# Side-chain substitutions in an antibody Fv against Arabidopsis MKP1

The target was MKP1, a protein tyrosine phosphatase from Arabidopsis thaliana, represented by a sequence that may cover a single domain. The site combined helices, strands and loops in a largely polar surface with several lysines.

Target sequence: ECSKVADHIYVGGDAVAKDKSILKNNGITHILNCVGFICPEYFKSDFCYRSLWLQDSPSEDITSILYDVFDYFEDVREQSGRIFVHCCQGVSRSTSLVIAYLMWREGQSFDDAFQYVKSARGIADPNMGFACQLLQCQKRVHA

Starting Fv: VH: EVQLVESGGGLVQPGRSLRLSCTASGFTFSGSFMDWVRQAPGKGLEWVAEIRNKRQYYATWYADSVKGRFTISRDDSKSIVYLQMNSLRTEDTALYYCARLFYREWYMDVWGKGTTVTVSS VL: DIQMTQSPSSVSASVGDRVTITCRASQDVTSYLNWYQQKPGKAPKLLIYYASNLQSGVPSRFSGSGSGTDFTLTISSLQPEDFASYFCQQGYSVPLTFGGGTKVEME

In silico complex, binder last:
Amino acid sequence: ECSKVADHIYVGGDAVAKDKSILKNNGITHILNCVGFICPEYFKSDFCYRSLWLQDSPSEDITSILYDVFDYFEDVREQSGRIFVHCCQGVSRSTSLVIAYLMWREGQSFDDAFQYVKSARGIADPNMGFACQLLQCQKRVHA
Amino acid sequence: EVQLVESGGGLVQPGRSLRLSCTASGFTFSGSFMDWVRQAPGKGLEWVAEIRNKRQYYATWYADSVKGRFTISRDDSKSIVYLQMNSLRTEDTALYYCARLFYREWYMDVWGKGTTVTVSS
Amino acid sequence: DIQMTQSPSSVSASVGDRVTITCRASQDVTSYLNWYQQKPGKAPKLLIYYASNLQSGVPSRFSGSGSGTDFTLTISSLQPEDFASYFCQQGYSVPLTFGGGTKVEME
């Protein structure tokens, strides 16, 4: 399922990532592949791709890449593009990045950003390590 | 004024090489995707090649009819896109257009006037 | 590769006529269908992008419709400057492909 979680941001899993018709029908121009070691860039000639190498593990450090991801989301928004952010199931890795972005851009608490994303995508469920990391960096991201 | 000007066309024998140039002005060239499209005499349009911008690592794509023989490249400092055409065949005879591609809807909103390539014995 | 079939190949019309040109894709291209005008000796000029959006500077007598596999370009009241060839182009998948063209000529 392809979920719209912000004006220019869509989230899903591998099933959506490999369905060009769904992506094109949602006007997707850019794809952020959180799992480059598992999922290939299925339509490399037809979209603008960027890949990350995130494991769905509590020990995976996502805070070190957040501002690069924020810059990329803002670049897409400024170009009037639409970005599809995915991992395998669209549950933990991709949703954690979008939650962090809403915290940064909208000034939302982790809880409010998480509930916002979950209302748009009911299966959103960052792993405990990602949730802890986002809670720990909340004050810095809001500064 | 946004403008694309092609050059380098001419008459060549089969098996020879030719290099086309396209000079861009009036827009931020370095951020654009650039394409070559050809039109054989009395025929329709055929997409030939595309080169993306630096953010997309200058990735290139080719029509099957030219893959392995043609190479698209660009020089952002000079705002020029090139098409190196090797092992030319008579069926490559066409008017070659340079075009700016808009990647959101994949349309070409700026075209040059074209440069003619004739491949014959 | 996606084949684009245009019809008719030519049409004879008078100033003021309504002209309709159709384009069929060999597979679903969603709304990624663009239309170009080409006058003799000139480069193509974009008219319509994403099936129905009018390019800046293009007169409102031009309109596009359709999605999926079947698309239409309509000129509501033909003007003297509209005698030209028209091409559709799918933007759904590389290689980008064009229809064979429709020549609109004076009756």

Residues are numbered sequentially along each chain; H: and L: mark the binder's heavy and light chains, and target residues carry no prefix. In the starting model, CDR-H2 lay along the stretch from K44 to C48 and reached D75, CDR-H3 met T29, H30, D46, Q79 and S80, and the light chain touched K20, K24, S45 and D46. All structures and effects on binding were computed predictions, not measurements. Each mutant was built on the current lead, initially the starting Fv, and compared with it.

## 1. H:A59K

The substitution H:A59K, in CDR-H2, was predicted to be harmless but no improvement. Alanine had no steady contact with the target, whereas lysine formed a salt bridge with E41. Elsewhere, L:Y32 gained a hydrogen bond to the K24 backbone, and H:R104 came near the like charge of R82. These effects may have cancelled, or the salt bridge may have been worth little. The starting Fv was retained.

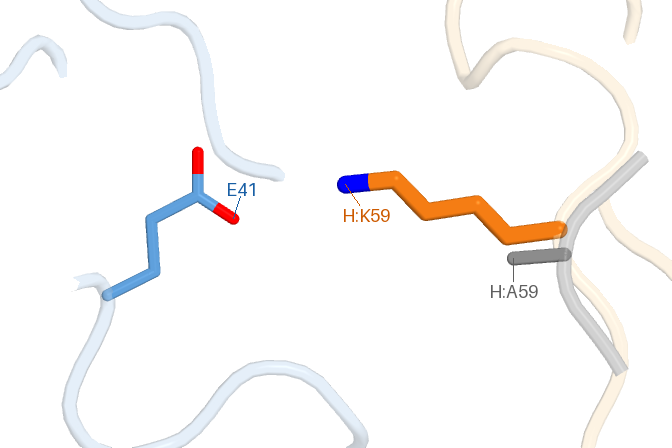
H:A59K beside target E41, with the old side chain in gray, the new one in orange and the target in blue. In every panel, a dashed line is a polar contact in that particular model; the text follows the consensus of the predictions, so the two can differ.

## 2. L:Y32D

The CDR-L1 mutant L:Y32D was a far poorer predicted binder. Tyrosine had rested against K24, and with aspartate the Fv could no longer be placed reliably on the target. An acid might seem a natural partner for lysine, but aspartate was probably too short to replace the ring's packing against that long side chain.

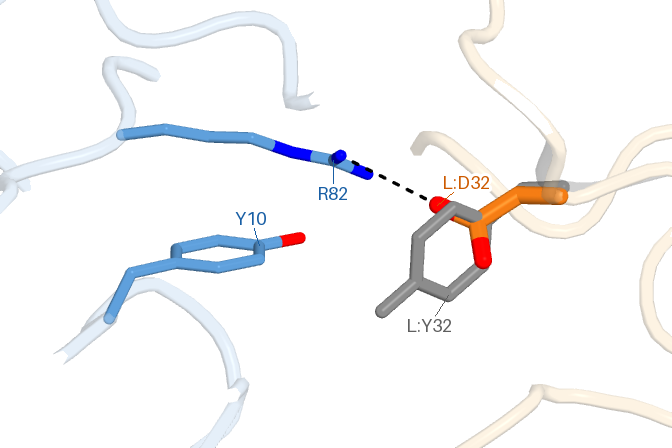
L:Y32D with target Y10 and R82, the old binder superposed on the new pose.

## 3. H:A59L

H:A59L was expected to help, and this mutant became the current lead. Where alanine had made no lasting contact, leucine packed against K44. A lysine carries a run of methylene groups beneath its charge, and these plausibly gave leucine a nonpolar surface to cover.

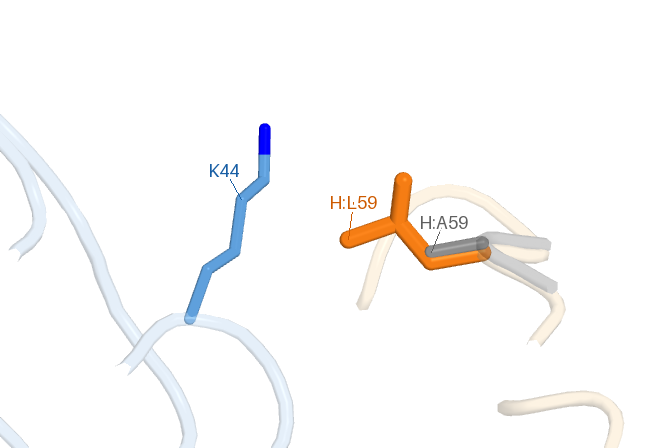
H:A59L next to target K44.

## 4. H:R104T

In CDR-H3, H:R104T was predicted to be very harmful. Arginine had lain against T29 and S80 and hydrogen-bonded to the S80 backbone; the threonine mutant gave no trustworthy pose. A short side chain branched at its beta carbon may have failed to reach that backbone, or may have distorted the binder's loop.

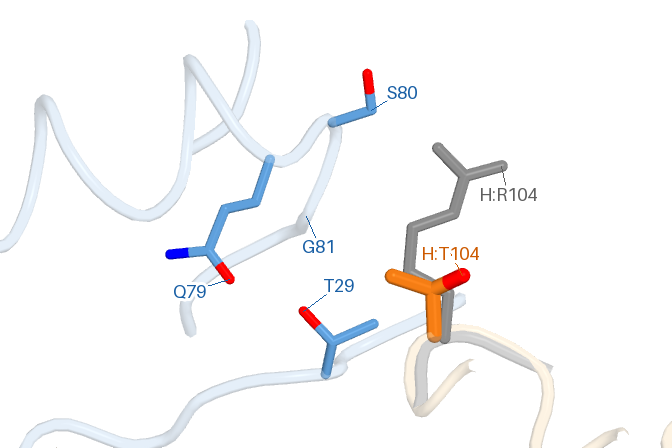
H:R104T with target T29, Q79, S80 and G81.

## 5. H:L59E

H:L59E made a poorer predicted binder, so leucine stayed. Glutamate exchanged the packing against K44 for a salt bridge with it. H:R52 gained packing against S45, as did L:T30 against S21, but H:R52 lost its hydrogen bonds to the K44 and F47 backbones, and H:R55 lost its salt bridge with D75. The new charge pair apparently did not repay the lost packing and the disturbance along CDR-H2.

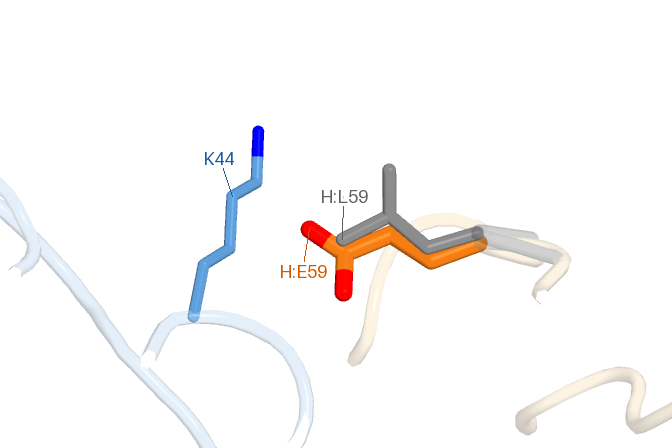
H:L59E alongside target K44.

## 6. H:R104N

Predicted binding was essentially unchanged by H:R104N, which was not carried forward. Asparagine kept the T29 contact and the hydrogen bond to the S80 backbone, though it no longer packed against S80. H:R55 traded its D75 salt bridge for a hydrogen bond to Q79, H:Q56 lost one to the Y49 backbone, and L:T30 met S21. The result suggested that H:104 could do without a positive charge if its side chain still reached the target backbone.

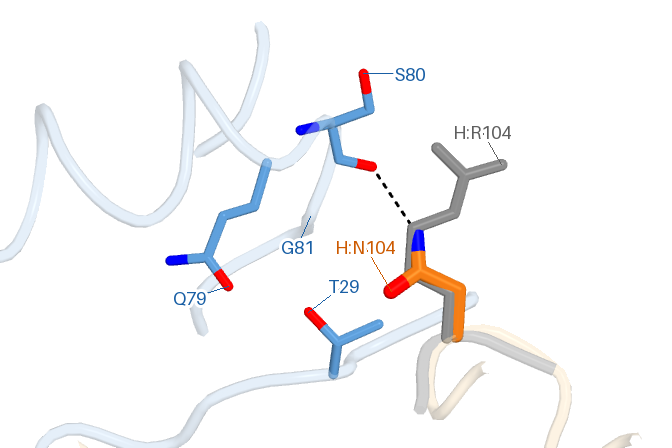
H:R104N among target T29, Q79, S80 and G81.

## 7. H:R104H

H:R104H was predicted to be helpful and joined H:A59L in the current lead. Histidine preserved the packing against both T29 and S80, while its hydrogen bond went to the backbone of Q79 instead of S80. Next door, H:Y103 gained a hydrogen bond to H30. As with asparagine, L:T30 touched S21 and H:Q56 let go of Y49. A compact polar ring may have supplied arginine's packing and hydrogen bonding with less flexibility to surrender.

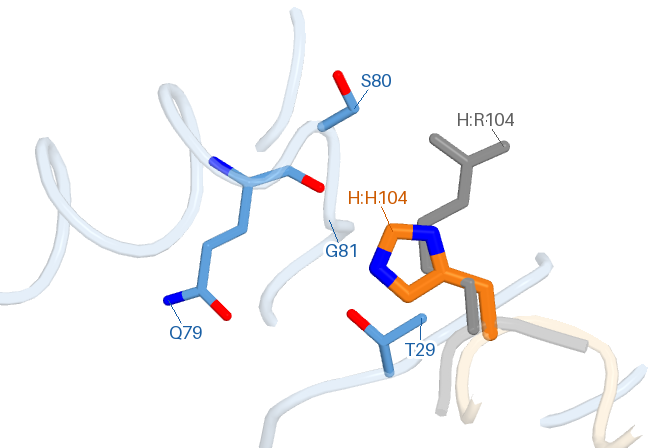
H:R104H near target T29, Q79, S80 and G81.

## 8. H:R52T and L:Y92F

Together, H:R52T and L:Y92F were expected to hurt severely. H:R52 had hydrogen-bonded to the backbones of K44, S45 and F47, while L:Y92, in CDR-L3, had covered K20, S21 and K24 and bonded to the S21 backbone. No dependable arrangement emerged for the mutant. Threonine lacks arginine's reach and its spread of hydrogen-bond donors, and phenylalanine lacks tyrosine's hydroxyl, so either substitution could have contributed.

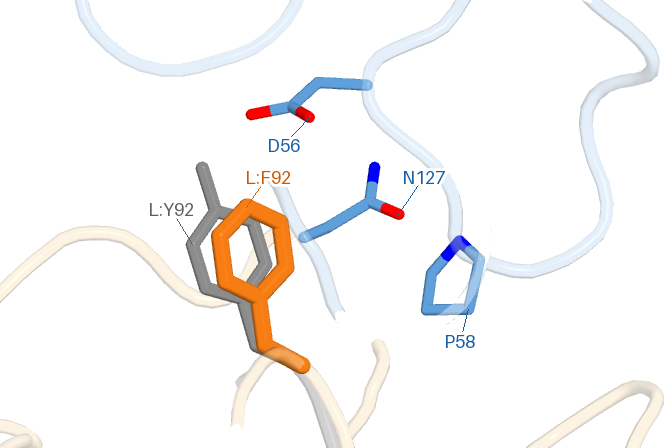
L:Y92F with target D56, P58 and N127, the old binder overlaid on the new pose.

## 9. H:Q56R and L:Y32S

Pairing H:Q56R with L:Y32S gave a much poorer predicted binder. Glutamine had packed against C48 and tyrosine against K24, but the mutant's placement was too uncertain to interpret. Arginine put another positive charge beside H:R55, and serine removed most of the side chain that met K24. Both were plausible liabilities, and this mutant could not separate them.

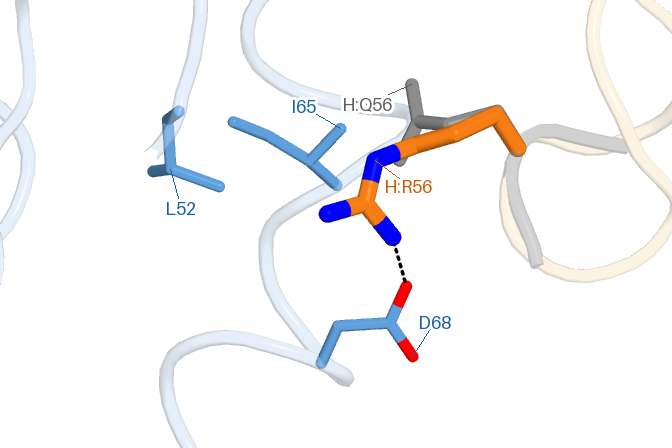
H:Q56R with target L52, I65 and D68, the old binder superposed on the new pose.

## 10. H:Q56F

On its own, H:Q56F was predicted to be strongly harmful. Glutamine's contact with C48 gave way to a complex that could not be modelled with confidence. Although cysteine often suits a hydrophobic partner, the rigid phenyl ring may have been too bulky for a place occupied by a slender polar side chain.

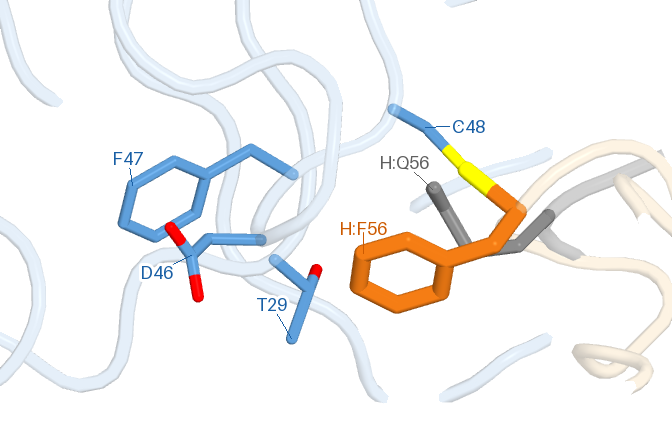
H:Q56F with target T29, D46, F47 and C48, the old binder overlaid on the new pose.

## 11. H:Q56E and L:V94T

The combination of H:Q56E and L:V94T was expected to help slightly, and both entered the current lead. Glutamate packed against C48 as the similarly shaped glutamine had. In CDR-L3, threonine retained valine's packing against S45 and its main-chain hydrogen bond to D46, then added hydrogen bonds to the S45 backbone and to D46. Placing a hydroxyl in a side chain of valine's size was an attractive explanation, but neither substitution was tested alone.

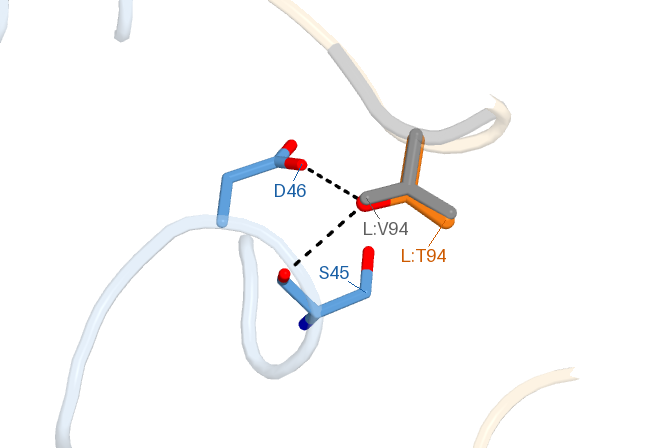
L:V94T beside target S45 and D46.

## 12. L:Y32E

With L:Y32E, the Fv was a slightly poorer predicted binder, and tyrosine was kept. Glutamate maintained the packing against K24 and added a salt bridge, its extra length perhaps explaining why it cost less than aspartate had in an earlier background. The heavy chain also adjusted: H:R55 gained contacts with R50 and Q79, and H:Y57 with R50. Against that, packing was lost between H:F33 and C48 and between H:R55 and D75, along with the H:Y103 hydrogen bond to H30.

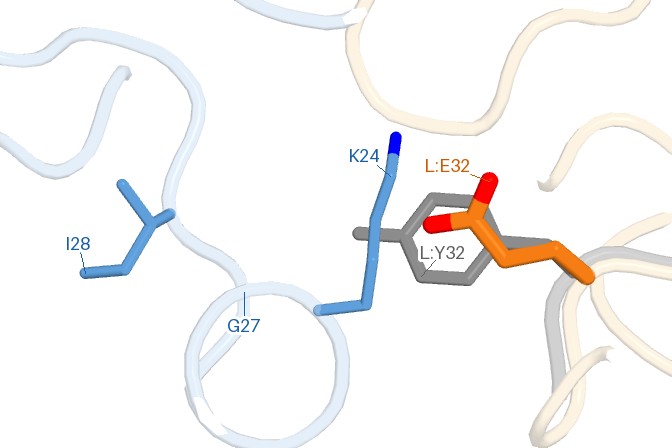
L:Y32E with target K24, G27 and I28.

## 13. H:W106E and L:S93A

The double substitution H:W106E and L:S93A was expected to hurt greatly. The CDR-H3 tryptophan had leaned on D46, and the serine had hydrogen-bonded to K20; without them, no convincing pose was found. Glutamate may have been repelled by D46, and alanine had no hydroxyl to offer K20, though the share of each remained unknown.

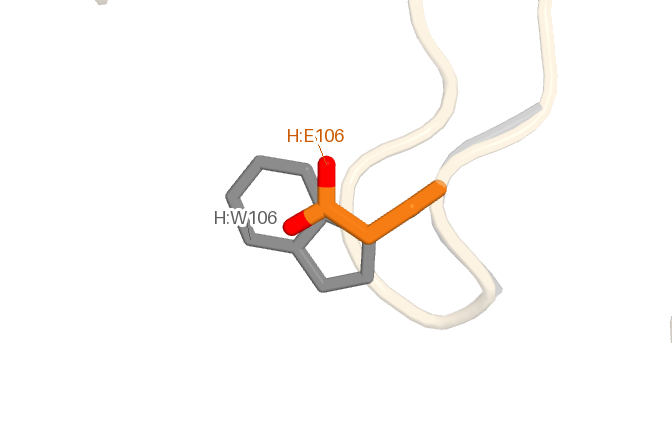
H:W106E with the old binder superposed on the new pose and no target residue near enough to draw.

## 14. H:W106H

H:W106H was predicted to be roughly neutral, leaving the current lead in place. Histidine replaced tryptophan's packing against D46 with hydrogen bonds to K24 and the D46 backbone. H:R55 gained contacts with R50 and Q79 but stopped packing against D75, H:Y57 met R50, and H:Y103 lost its bond to H30. The new contacts seemingly made up for the smaller ring and the other losses.

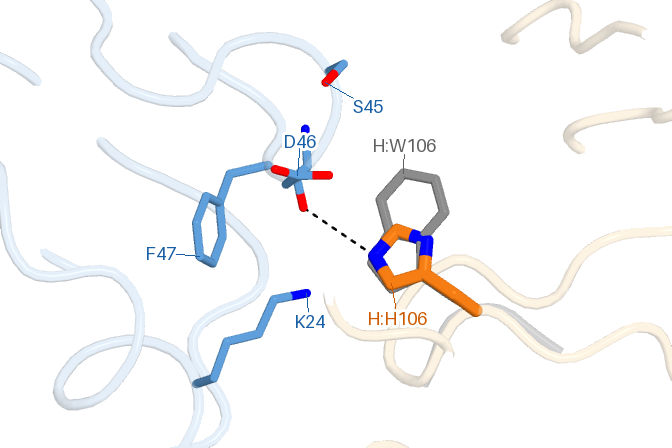
H:W106H among target K24, S45, D46 and F47.

## The resulting Fv and what MKP1 favored

The best design overall was mutant 11, carrying H:Q56E, H:A59L, H:R104H and L:V94T. It was a far better predicted binder than the starting Fv, with a confidently modelled interface.

Final Fv: VH: EVQLVESGGGLVQPGRSLRLSCTASGFTFSGSFMDWVRQAPGKGLEWVAEIRNKREYYLTWYADSVKGRFTISRDDSKSIVYLQMNSLRTEDTALYYCARLFYHEWYMDVWGKGTTVTVSS VL: DIQMTQSPSSVSASVGDRVTITCRASQDVTSYLNWYQQKPGKAPKLLIYYASNLQSGVPSRFSGSGSGTDFTLTISSLQPEDFASYFCQQGYSTPLTFGGGTKVEME

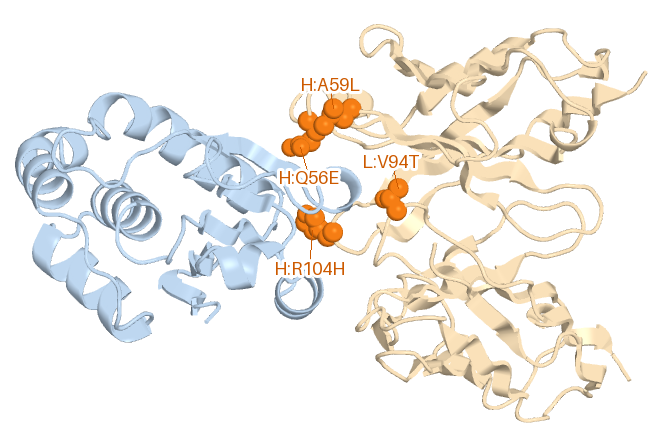
The whole final complex, with the target in pale blue, the binder in pale orange and the side chains that differ from the start as orange spheres.

The predictions favored a binder that packed against the target's lysines and hydrogen-bonded to its backbone. The clearest gains came from leucine at H:59, against K44, and histidine at H:104, against T29 and S80 and within bonding reach of the Q79 backbone. Along K44 to C48, the favored interface combined arginine at H:52, glutamate or glutamine at H:56 and threonine or valine at L:94 with the rings of H:F33 and H:W61; tryptophan and histidine served about equally at H:106. Tyrosines at L:32 and L:92 covered K24, H:Y103 engaged H30 and Q79, and H:R55 paired with D75.

The predictions disfavored threonine at H:104, phenylalanine at H:56 and aspartate at L:32. Double mutants also counselled caution, without assigning individual blame, over shortening H:R52, placing arginine at H:56 or serine at L:32, putting an acid opposite D46, or removing the hydroxyls of L:Y92 and L:S93. New salt bridges to E41, K44 and K24 brought no predicted gain, and at both of those lysines a leucine or tyrosine packing partner was preferred to an opposite charge.